# Fitting a minibinder to the helices of an OsmC family protein

A protein surface that mixes greasy side chains with charged and hydroxyl-bearing ones poses an awkward chemical problem. A binder has to cover the nonpolar parts while offering partners to any polar groups it cuts off from water. The largely helical site studied here, on an OsmC family protein from an unclassified Mesosutterella, was such a surface.

The target sequence, possibly one domain of the protein: MEITAQYVGNKRVEARCGRTGTELVFDQPAPEGLGESMNPVEGLLSALCGCMLTTAAYAAGSLGLDPKGASAALTCEMADGPRIASITAVISMPAGCCPAEKRGVIEKMVASCPVSRALSPEIRRDVRFLWI

The starting design, an 87-residue minibinder: VSNYYDKAKSIRDLLDLAKKLEAEGDQDKFEDAAIDALYYLAWEGNYTEEEKEELAKILYRAFGLDSVDEGYSLIDNMYKWAATFKQ

A model of the two together, with the target as the first chain:
């Protein structure tokens, strides 16, 4: 996997996926940047959202279930130093897609997704599931 | 988040740990070890057919799946997903 990136002025960075040619723009709030796109920490949280929901899709799919419509809301607290202190994730799963006895394996797989495993173990994690 | 994955030197370590935790009656740790074994087997890829079957049965027991075949399905789909990271 390859990502290339370029600083394009105004505290903005353009990142490009080598495999797909797709781009992300990292930005800053005005007046430092243009206030038009995510900052790098928000980008990290977005990647974690993507990983958690992709894991949910693979897990539910393995059980013959379709979690289309699942969503994630992530928040974080920054430490006093330049690091994330904690992440709270609320994963909303469609209740009608999954009987209650099959929820535990999905929840455990999602909480342990590859991006989550790549993050510092010092980050406090609170992953909550709502089956609605 | 458990760290059993990081301490393992082989899938054998995680399968043995899961069985030990099951025998001790610690359901939450048993589940965590089963999930770490699932990720380990799918990502590391060095396992025997007997070890794959053993994990499918562990997943079945840990999570009350409908059948051991659902345990195999979890392994096979996780393996497919793991393969996408090796592009």
């Amino acid at each position: 996997m390859e990502i290339t990136a370029q600083y394009v002025g105004n505290k903005r960075v353009e990142a490009r996926c080598g495999r797909t040619g797709t781009e992300l723009v990292f930005d800053q709030p005005a007046p430092e940047g243009l206030g038009e796109s995510m900052n790098p920490v928000e980008g990290l949280l977005s990647a974690l959202c993507g990983c958690m929901l992709t894991t949910a899709a693979y897990a539910a799919g393995s059980l013959g279930l379709d979690p289309k419509g699942a969503s994630a809301a992530l928040t974080c607290e920054m430490a006093d130093g330049p690091r994330i202190a904690s992440i709270t994730a609320v994963i909303s799963m469609p209740a009608g897609c999954c009987p209650a006895e099959k929820r535990g394996v999905i929840e455990k797989m999602v909480a342990s997704c590859p991006v989550s495993r790549a993050l510092s173990p010092e980050i406090r994690r609170d992953v909550r599931f709502l089956w609605i | 988040v458990s760290n059993y994955y990081d301490k393992a030197k082989s899938i054998r370590d995680l399968l043995d740990l899961a069985k030990k935790l099951e025998a001790e009656g610690d359901q939450d740790k048993f589940e965590d070890a089963a999930i770490d074994a699932l990720y380990y087997l799918a990502w590391e890829g060095n396992y025997t057919e007997e070890e794959k079957e053993e994990l499918a049965k562990i997943l079945y027991r840990a999570f009350g799946l409908d059948s051991v075949d659902e345990g195999y399905s979890l392994i096979d789909n996780m393996y497919k997903w793991a393969a996408t990271f090796k592009q």

Nothing was measured in a lab, and every structure and effect came from computational prediction. A script chose the edits, which all fell in the binder. Each candidate was built on and compared with the best design so far, called the reference, and its edits were carried forward only if it became the new reference.

## The patch around the target's Lys108 and Met109

The combination p.Tyr5Lys/p.Ile35Gln/p.Phe63Ile was expected to lower affinity sharply. In the reference, binder Ile35 rested against target Lys108 and Met109, binder Phe63 covered target Gly104, Val105 and Lys108, and binder Tyr5 grazed target Arg117. The candidate could not be placed reliably on the target, so its contacts were unknown. Disrupted nonpolar packing was a plausible cause, though no single edit could be blamed.

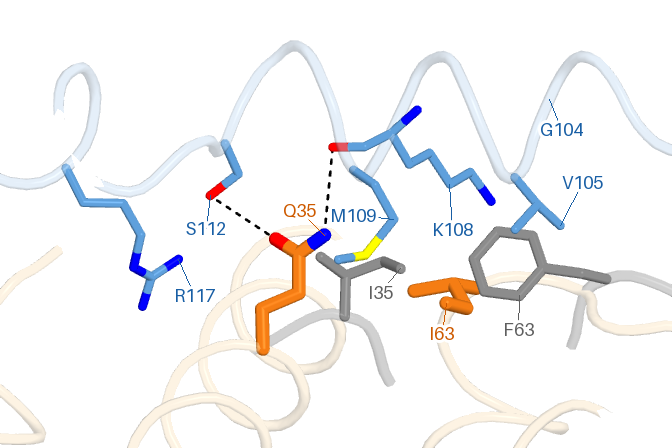
The p.Ile35Gln/p.Phe63Ile edits near target Val105, Lys108 and Met109, with old side chains in gray, new ones in orange and target residues in blue. The close-ups each come from a single predicted structure, whose polar contacts are dashed; a bond that most other predictions lack is treated as absent in the text.

With p.Ile35Gly/p.Phe85Tyr, binding would probably have been severely compromised. Glycine, lacking a side chain, hardly reached target Met109, and the binder's nearby Asp28 lost its salt bridge to target Lys108. Binder Tyr85 kept phenylalanine's contact with target Met1 but missed Pro114. Removing the isoleucine may have left a hollow in the interface.

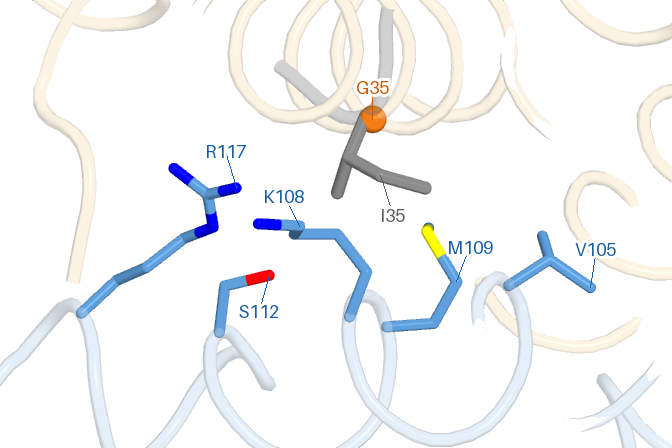
The p.Ile35Gly edit beside target Lys108 and Met109.

## Helix 4 and the target's Thr55

In the p.Tyr60Lys/p.Asn77Lys/p.Trp81Tyr variant, the binder's predicted hold was stronger, and this candidate became the reference. Binder Trp81 had lain against target Cys51, Thr54, Thr55, Tyr58 and Pro114. Tyrosine gave up Cys51, kept the rest and added a hydrogen bond to Thr55, suggesting that a ring with a hydroxyl suited this partly polar surface.

Binder Lys77 lost asparagine's hydrogen bond to target Ser62, but its longer chain lay along both Ser62 and Tyr58. Binder position 60 had no lasting contact before or after. Elsewhere, binder Leu74 and Met78 gained contacts with target Val105 and Met109, respectively. The credit belonged to the edits as a group.

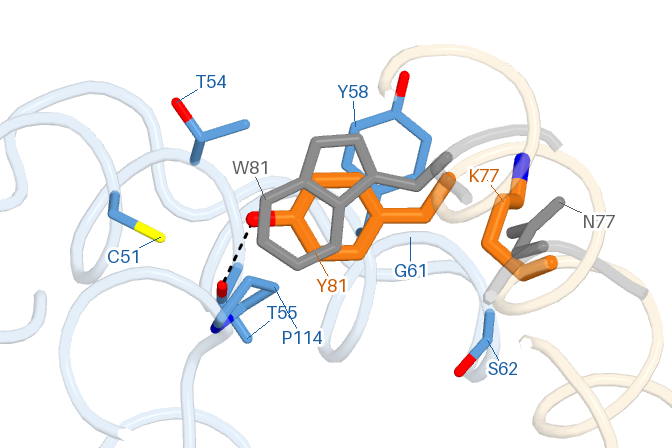
The p.Asn77Lys/p.Trp81Tyr edits with target Thr55, Tyr58, Ser62 and Pro114.

## Helix 2 and its charged neighbors

Incorporating p.Asp28Arg/p.Ile35Met was predicted to reduce affinity greatly. Binder Asp28 had formed a salt bridge with target Lys108, the same lysine that binder Ile35 leaned on. No dependable bound arrangement emerged afterward. Arginine may have repelled the lysine, and flexible methionine may have been a poor substitute for branched isoleucine.

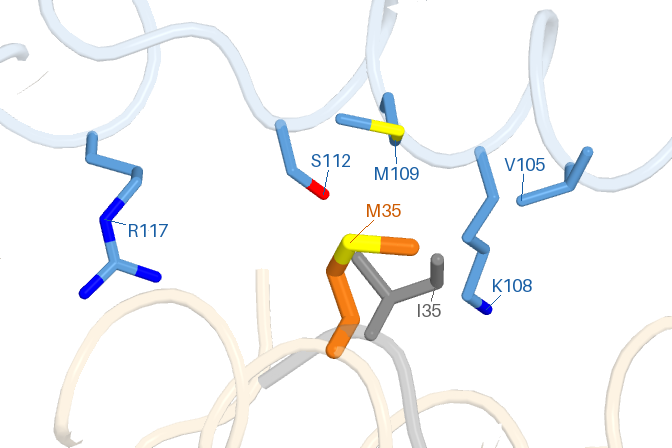
The p.Ile35Met edit near target Lys108, Met109 and Ser112.

The set p.Leu38Gln/p.Tyr39Asn/p.Glu70Ala was expected to lower affinity by a wide margin. Binder Tyr39 had hydrogen-bonded to the backbone of target Met109 while spanning Ser112, Pro114 and Arg117. The much smaller asparagine offered only a hydrogen bond to Ser112. Binder Ala70 lost glutamate's salt bridge to target Lys102 and its contact with Leu63, while binder Gln38 still met target Met109. The losses at either 39 or 70 could have mattered.

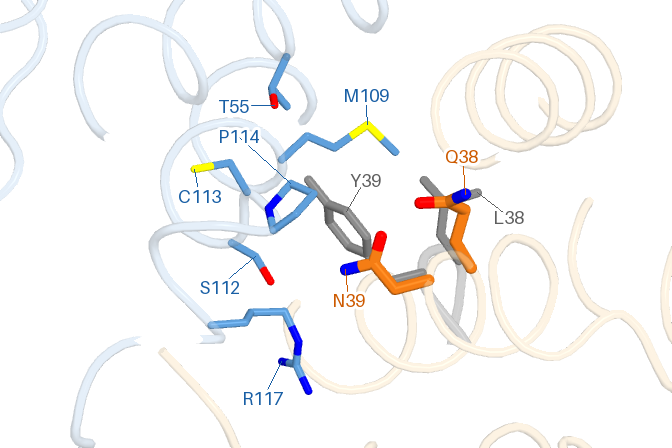
The p.Leu38Gln/p.Tyr39Asn edits with target Met109, Ser112, Pro114 and Arg117.

## Helices 3 and 4

Had p.Ser73Leu/p.Met78Phe been adopted, binding would probably have suffered. Binder Phe78 reached beyond methionine's partner, target Met109, to Thr55, Tyr58 and Ala59. However, binder Leu73 could not keep serine's hydrogen bond to the backbone of target Ser62, and binder Leu74 came away from target Ser62 and Val105. The ring may have won its contacts at a neighbor's expense.

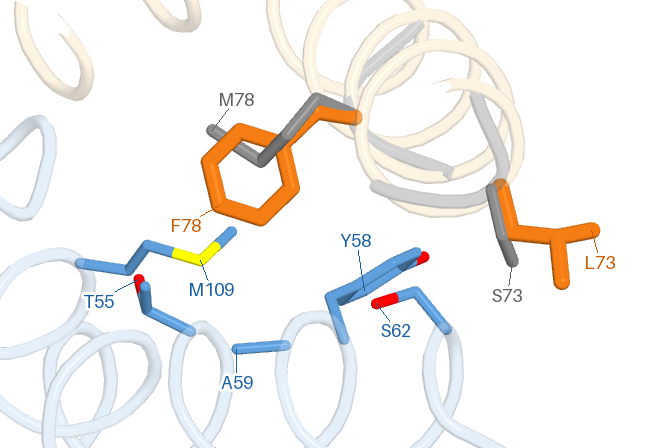
The p.Ser73Leu/p.Met78Phe edits near target Tyr58, Ser62 and Met109.

In the p.Lys57Glu variant, the modelled hold on the target was stronger, making it the new reference. Neither side chain made steady contact with the target, and the only contact change was that binder Leu74 left target Leu63. The contacts did not explain the gain. A more negative binder might have suited the site's lysines and arginines from a distance, but that was conjecture.

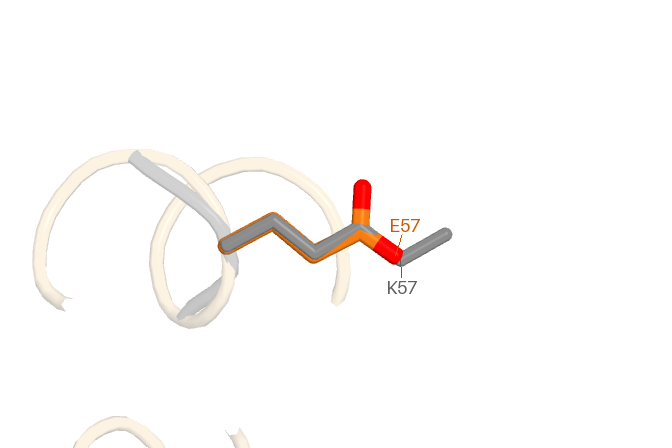
The p.Lys57Glu edit, with no target residue close enough to be drawn.

Incorporating p.Leu74Met/p.Lys77Tyr left predicted affinity about the same, so the reference stayed. Binder Met74 met target Ser62, Val105 and Met109, just as leucine had. Binder Tyr77 kept lysine's contacts with target Tyr58 and Ser62, and also reached Gly61 and hydrogen-bonded to its backbone. Such a bond can bring little when it merely replaces one to water.

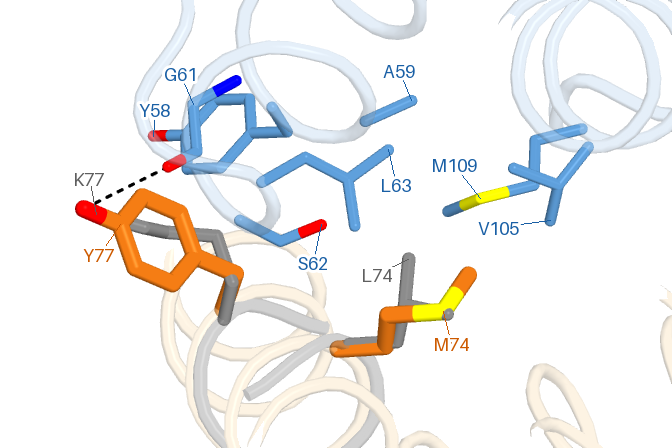
The p.Leu74Met/p.Lys77Tyr edits with target Tyr58, Gly61, Ser62 and Val105.

The pair p.Glu31Asp/p.Tyr81Leu was expected to cut affinity steeply. Aspartate is one carbon shorter than glutamate, and at binder position 31 it reduced a close-packed salt bridge with target Lys108 to a glancing contact. Binder Leu81 still touched target Thr55 and Tyr58, but lost Thr54, Pro114 and the hydrogen bond to Thr55. Binder Ile35 also slipped off target Met109. Both replacements seemed to lack the necessary reach.

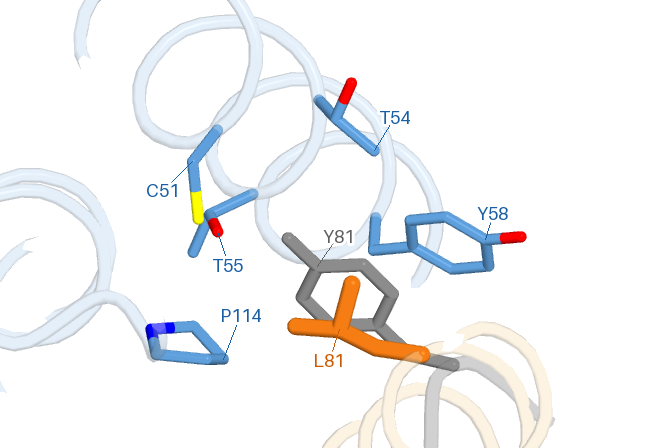
The p.Tyr81Leu edit among target Thr54, Thr55, Tyr58 and Pro114.

With p.Met78Tyr alone, binding would probably have been badly compromised. Tyrosine still lay against target Met109, and binder Tyr81 and Gln87 gained hydrogen bonds to the target's backbone. Yet binder Leu74 lost target Met109, and binder Lys77 lost target Tyr58. Together with the earlier phenylalanine candidate, this suggested that a rigid ring at 78 disturbed packing that pliable methionine allowed.

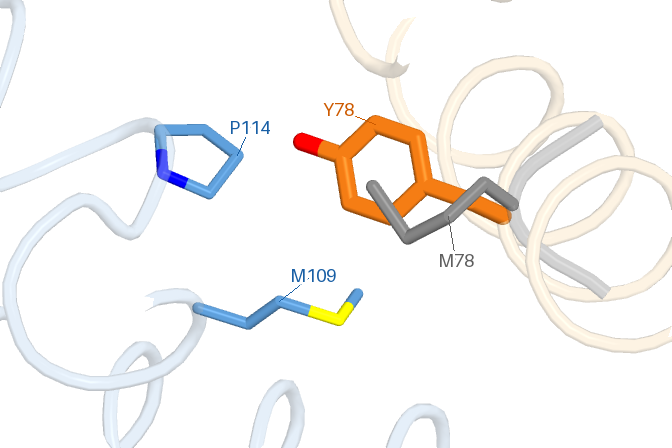
The p.Met78Tyr edit beside target Met109 and Pro114.

In the p.Asn46Asp/p.Lys77Asn/p.Ala82Met variant, the computed hold was weaker. Returning binder position 77 to asparagine restored its hydrogen bond to target Ser62 but sacrificed contact with Tyr58. Binder Met82 brushed target Pro114, which alanine had not, while binder Trp43 lost its place on that proline, perhaps through crowding. Binder position 46 had no steady partner in either form.

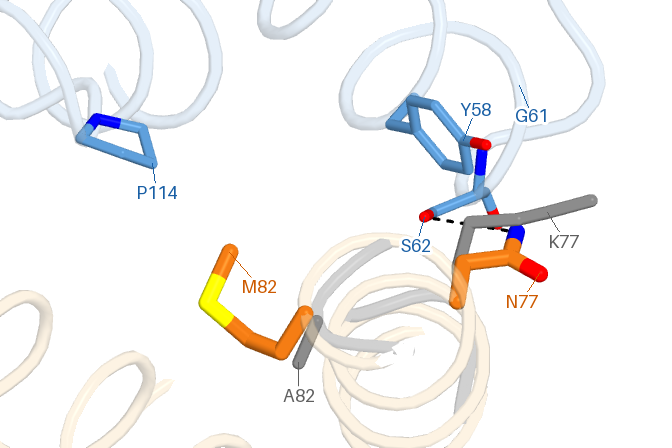
The p.Lys77Asn/p.Ala82Met edits near target Tyr58, Ser62 and Pro114.

## The salt bridges and the end of helix 4

Incorporating p.Glu31Asp/p.Asp66Ser was predicted to reduce affinity heavily. Binder Glu31 and Asp66 had formed salt bridges with target Lys108 and Lys102, respectively, and their replacements only skimmed those lysines. With no other contacts changing, the lost bridges were the likely cause, although their shares could not be separated. At position 31, keeping the charge was not enough to keep the bridge.

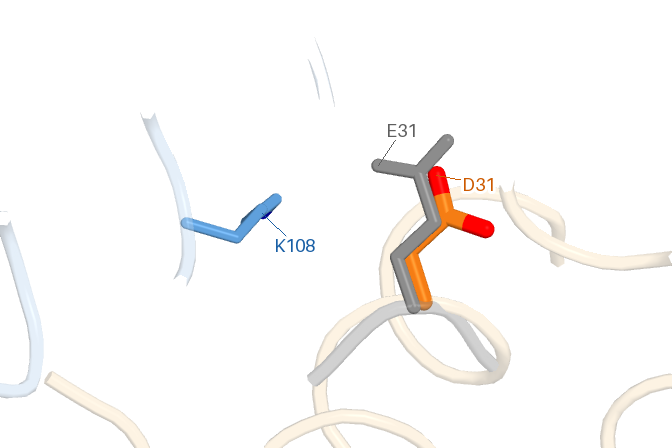
The p.Glu31Asp edit facing target Lys108.

The edit p.Phe85Ile was expected to leave affinity essentially intact, and it was not carried forward. Isoleucine sat against target Pro114 as phenylalanine had, so this contact apparently did not require an aromatic ring. Binder Asp66 also came close to the like-charged target Glu101, with no evident net cost.

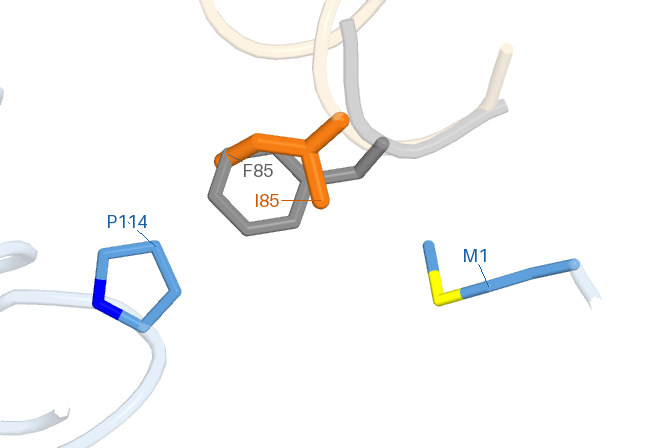
The p.Phe85Ile edit with target Met1 and Pro114.

## The target's stretch from Gly104 to Arg117

Had p.Ile35Leu/p.Asp36Asn/p.Tyr39Trp been adopted, binding would probably have been far poorer. Binder Leu35 kept isoleucine's partners, but binder Asn36 turned a salt bridge with target Arg117 into a hydrogen bond. Binder Trp39 retained only target Pro114 and lost tyrosine's bond to the Met109 backbone. Binder Leu38 and Trp43 lost their packing too, hinting that the larger ring fitted badly.

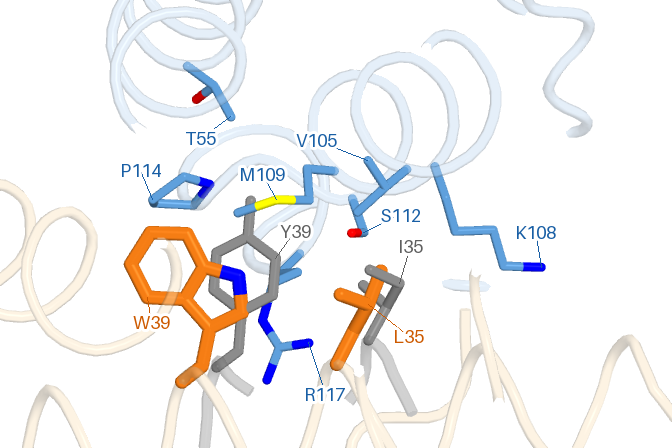
The p.Ile35Leu/p.Tyr39Trp edits near target Lys108, Met109, Pro114 and Arg117.

In the p.Leu38Phe/p.Tyr39Trp/p.Phe63Tyr variant, the predicted hold was much weaker. Binder Phe38 and Tyr63 kept their predecessors' partners. Binder Trp39 touched target Thr55 and Pro114 and hydrogen-bonded to Ser112, but again missed the Met109 backbone. Binder Asp28 and Glu31 lost their salt bridges to target Lys108, possibly because the combined bulk displaced helix 2.

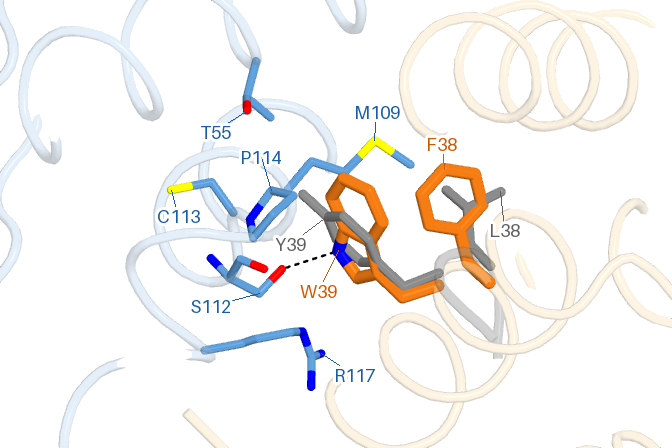
The p.Leu38Phe/p.Tyr39Trp edits with target Thr55, Met109, Ser112 and Pro114.

Incorporating p.Ile35Val/p.Tyr39Ile brought a large drop in computed affinity. Binder Val35 only grazed target Lys108 and Ser112, where isoleucine had pressed against Lys108 and Met109. Binder Ile39 kept target Arg117 but lost tyrosine's other contacts, including the backbone hydrogen bond. Both new residues were hydrophobic, which suggested that greasiness could not stand in for size and shape here.

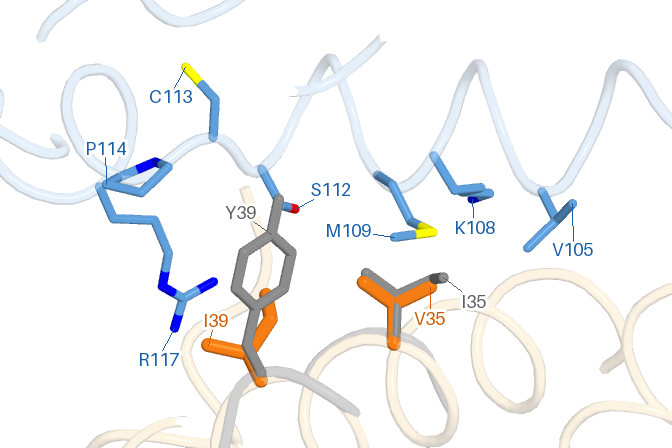
The p.Ile35Val/p.Tyr39Ile edits beside target Lys108, Met109, Ser112 and Arg117.

On its own, p.Phe63Asn was expected to lower affinity. The binder's phenylalanine had covered target Gly104, Val105 and Lys108, whereas asparagine reached only Val105. Binder Glu31 also lost its salt bridge to target Lys108. Glycine leaves an open patch on a helix, and a broad ring plausibly filled it while steadying the nearby lysine.

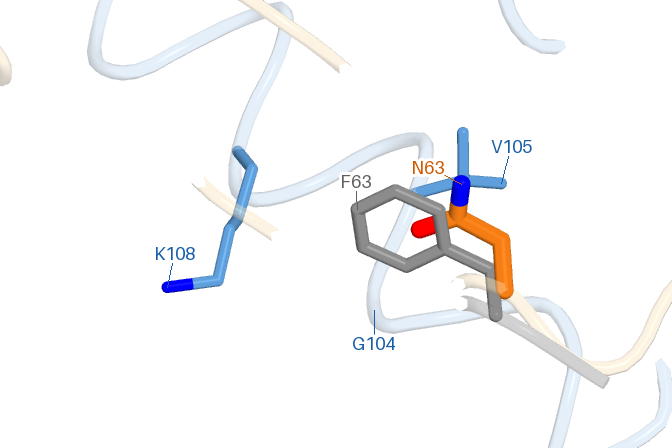
The p.Phe63Asn edit near target Gly104, Val105 and Lys108.

With p.Leu38Thr/p.Leu65Met in place, binding was predicted to improve, and the candidate became the reference. Binder Thr38 only brushed target Met109, where leucine had packed, and binder Met65 skimmed target Val105 as its predecessor had. Elsewhere, binder Val1, Tyr39 and Ser73 gained packing against target Ser112, Met109 and Ser62, respectively. Binder Leu74 left target Val105 and Met109, and binder Glu70 left target Leu63. A smaller residue at 38 may have let Tyr39 settle closer, but these mixed changes gave no firm explanation.

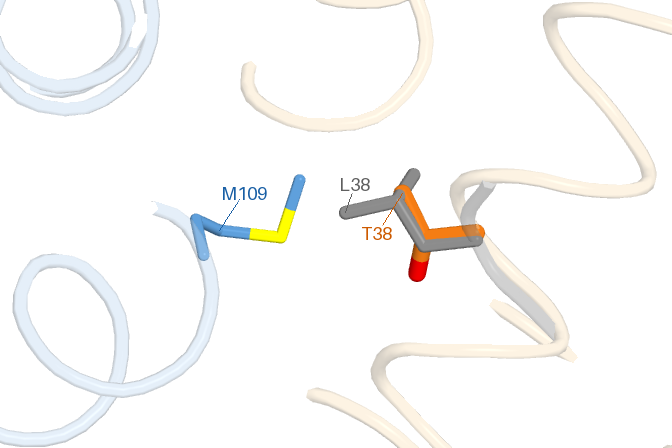
The p.Leu38Thr edit beside target Met109.

## What this target wanted from a binder

That last candidate was the best overall, with predicted binding far better than that of the starting design. It carried p.Leu38Thr/p.Lys57Glu/p.Tyr60Lys/p.Leu65Met/p.Asn77Lys/p.Trp81Tyr.

Its sequence: VSNYYDKAKSIRDLLDLAKKLEAEGDQDKFEDAAIDATYYLAWEGNYTEEEKEELAEILKRAFGMDSVDEGYSLIDKMYKYAATFKQ

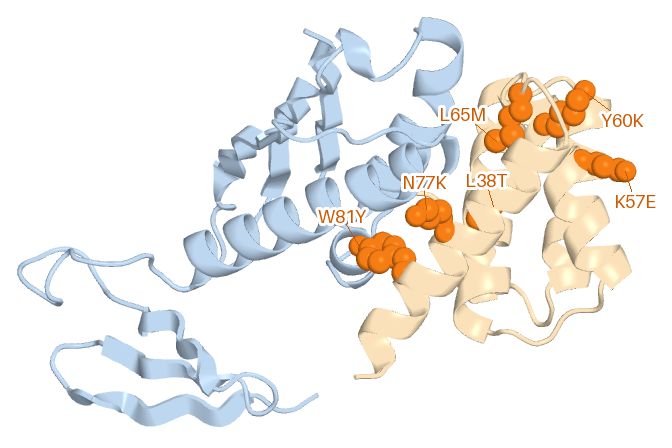
The whole final complex, with the target in pale blue, the binder in pale orange and side chains that differ from the start as orange spheres.

The predictions favored a closely fitted core, with binder Ile35 against target Lys108 and Met109, binder Phe63 over target Gly104 and Val105, and flexible binder Met78 on target Met109. They also favored tyrosines at binder positions 39 and 81, whose rings met target Pro114 and which hydrogen-bonded to the target's Met109 backbone and Thr55, respectively. Single edits supported the choices at 63 and 78, while the case for 35, 39 and 81 rested on combined edits.

Around that core, the favored designs kept acids within reach of the target's positive charges: binder Asp28, Glu31 and Asp32 for target Lys108, binder Asp36 for target Arg117, and binder Asp66 and Glu70 for target Lys102. Parts of the binder's helix 4 were more forgiving, accepting isoleucine at 85, or methionine at 74 together with tyrosine at 77.

The predictions went against candidates that shortened, neutralized or reversed the bridging acids, replaced binder Ile35 or Tyr39, or put a small polar residue at 63 or a ring at 78. They favored keeping the core's fit and its salt bridges intact over gaining new contacts at their expense.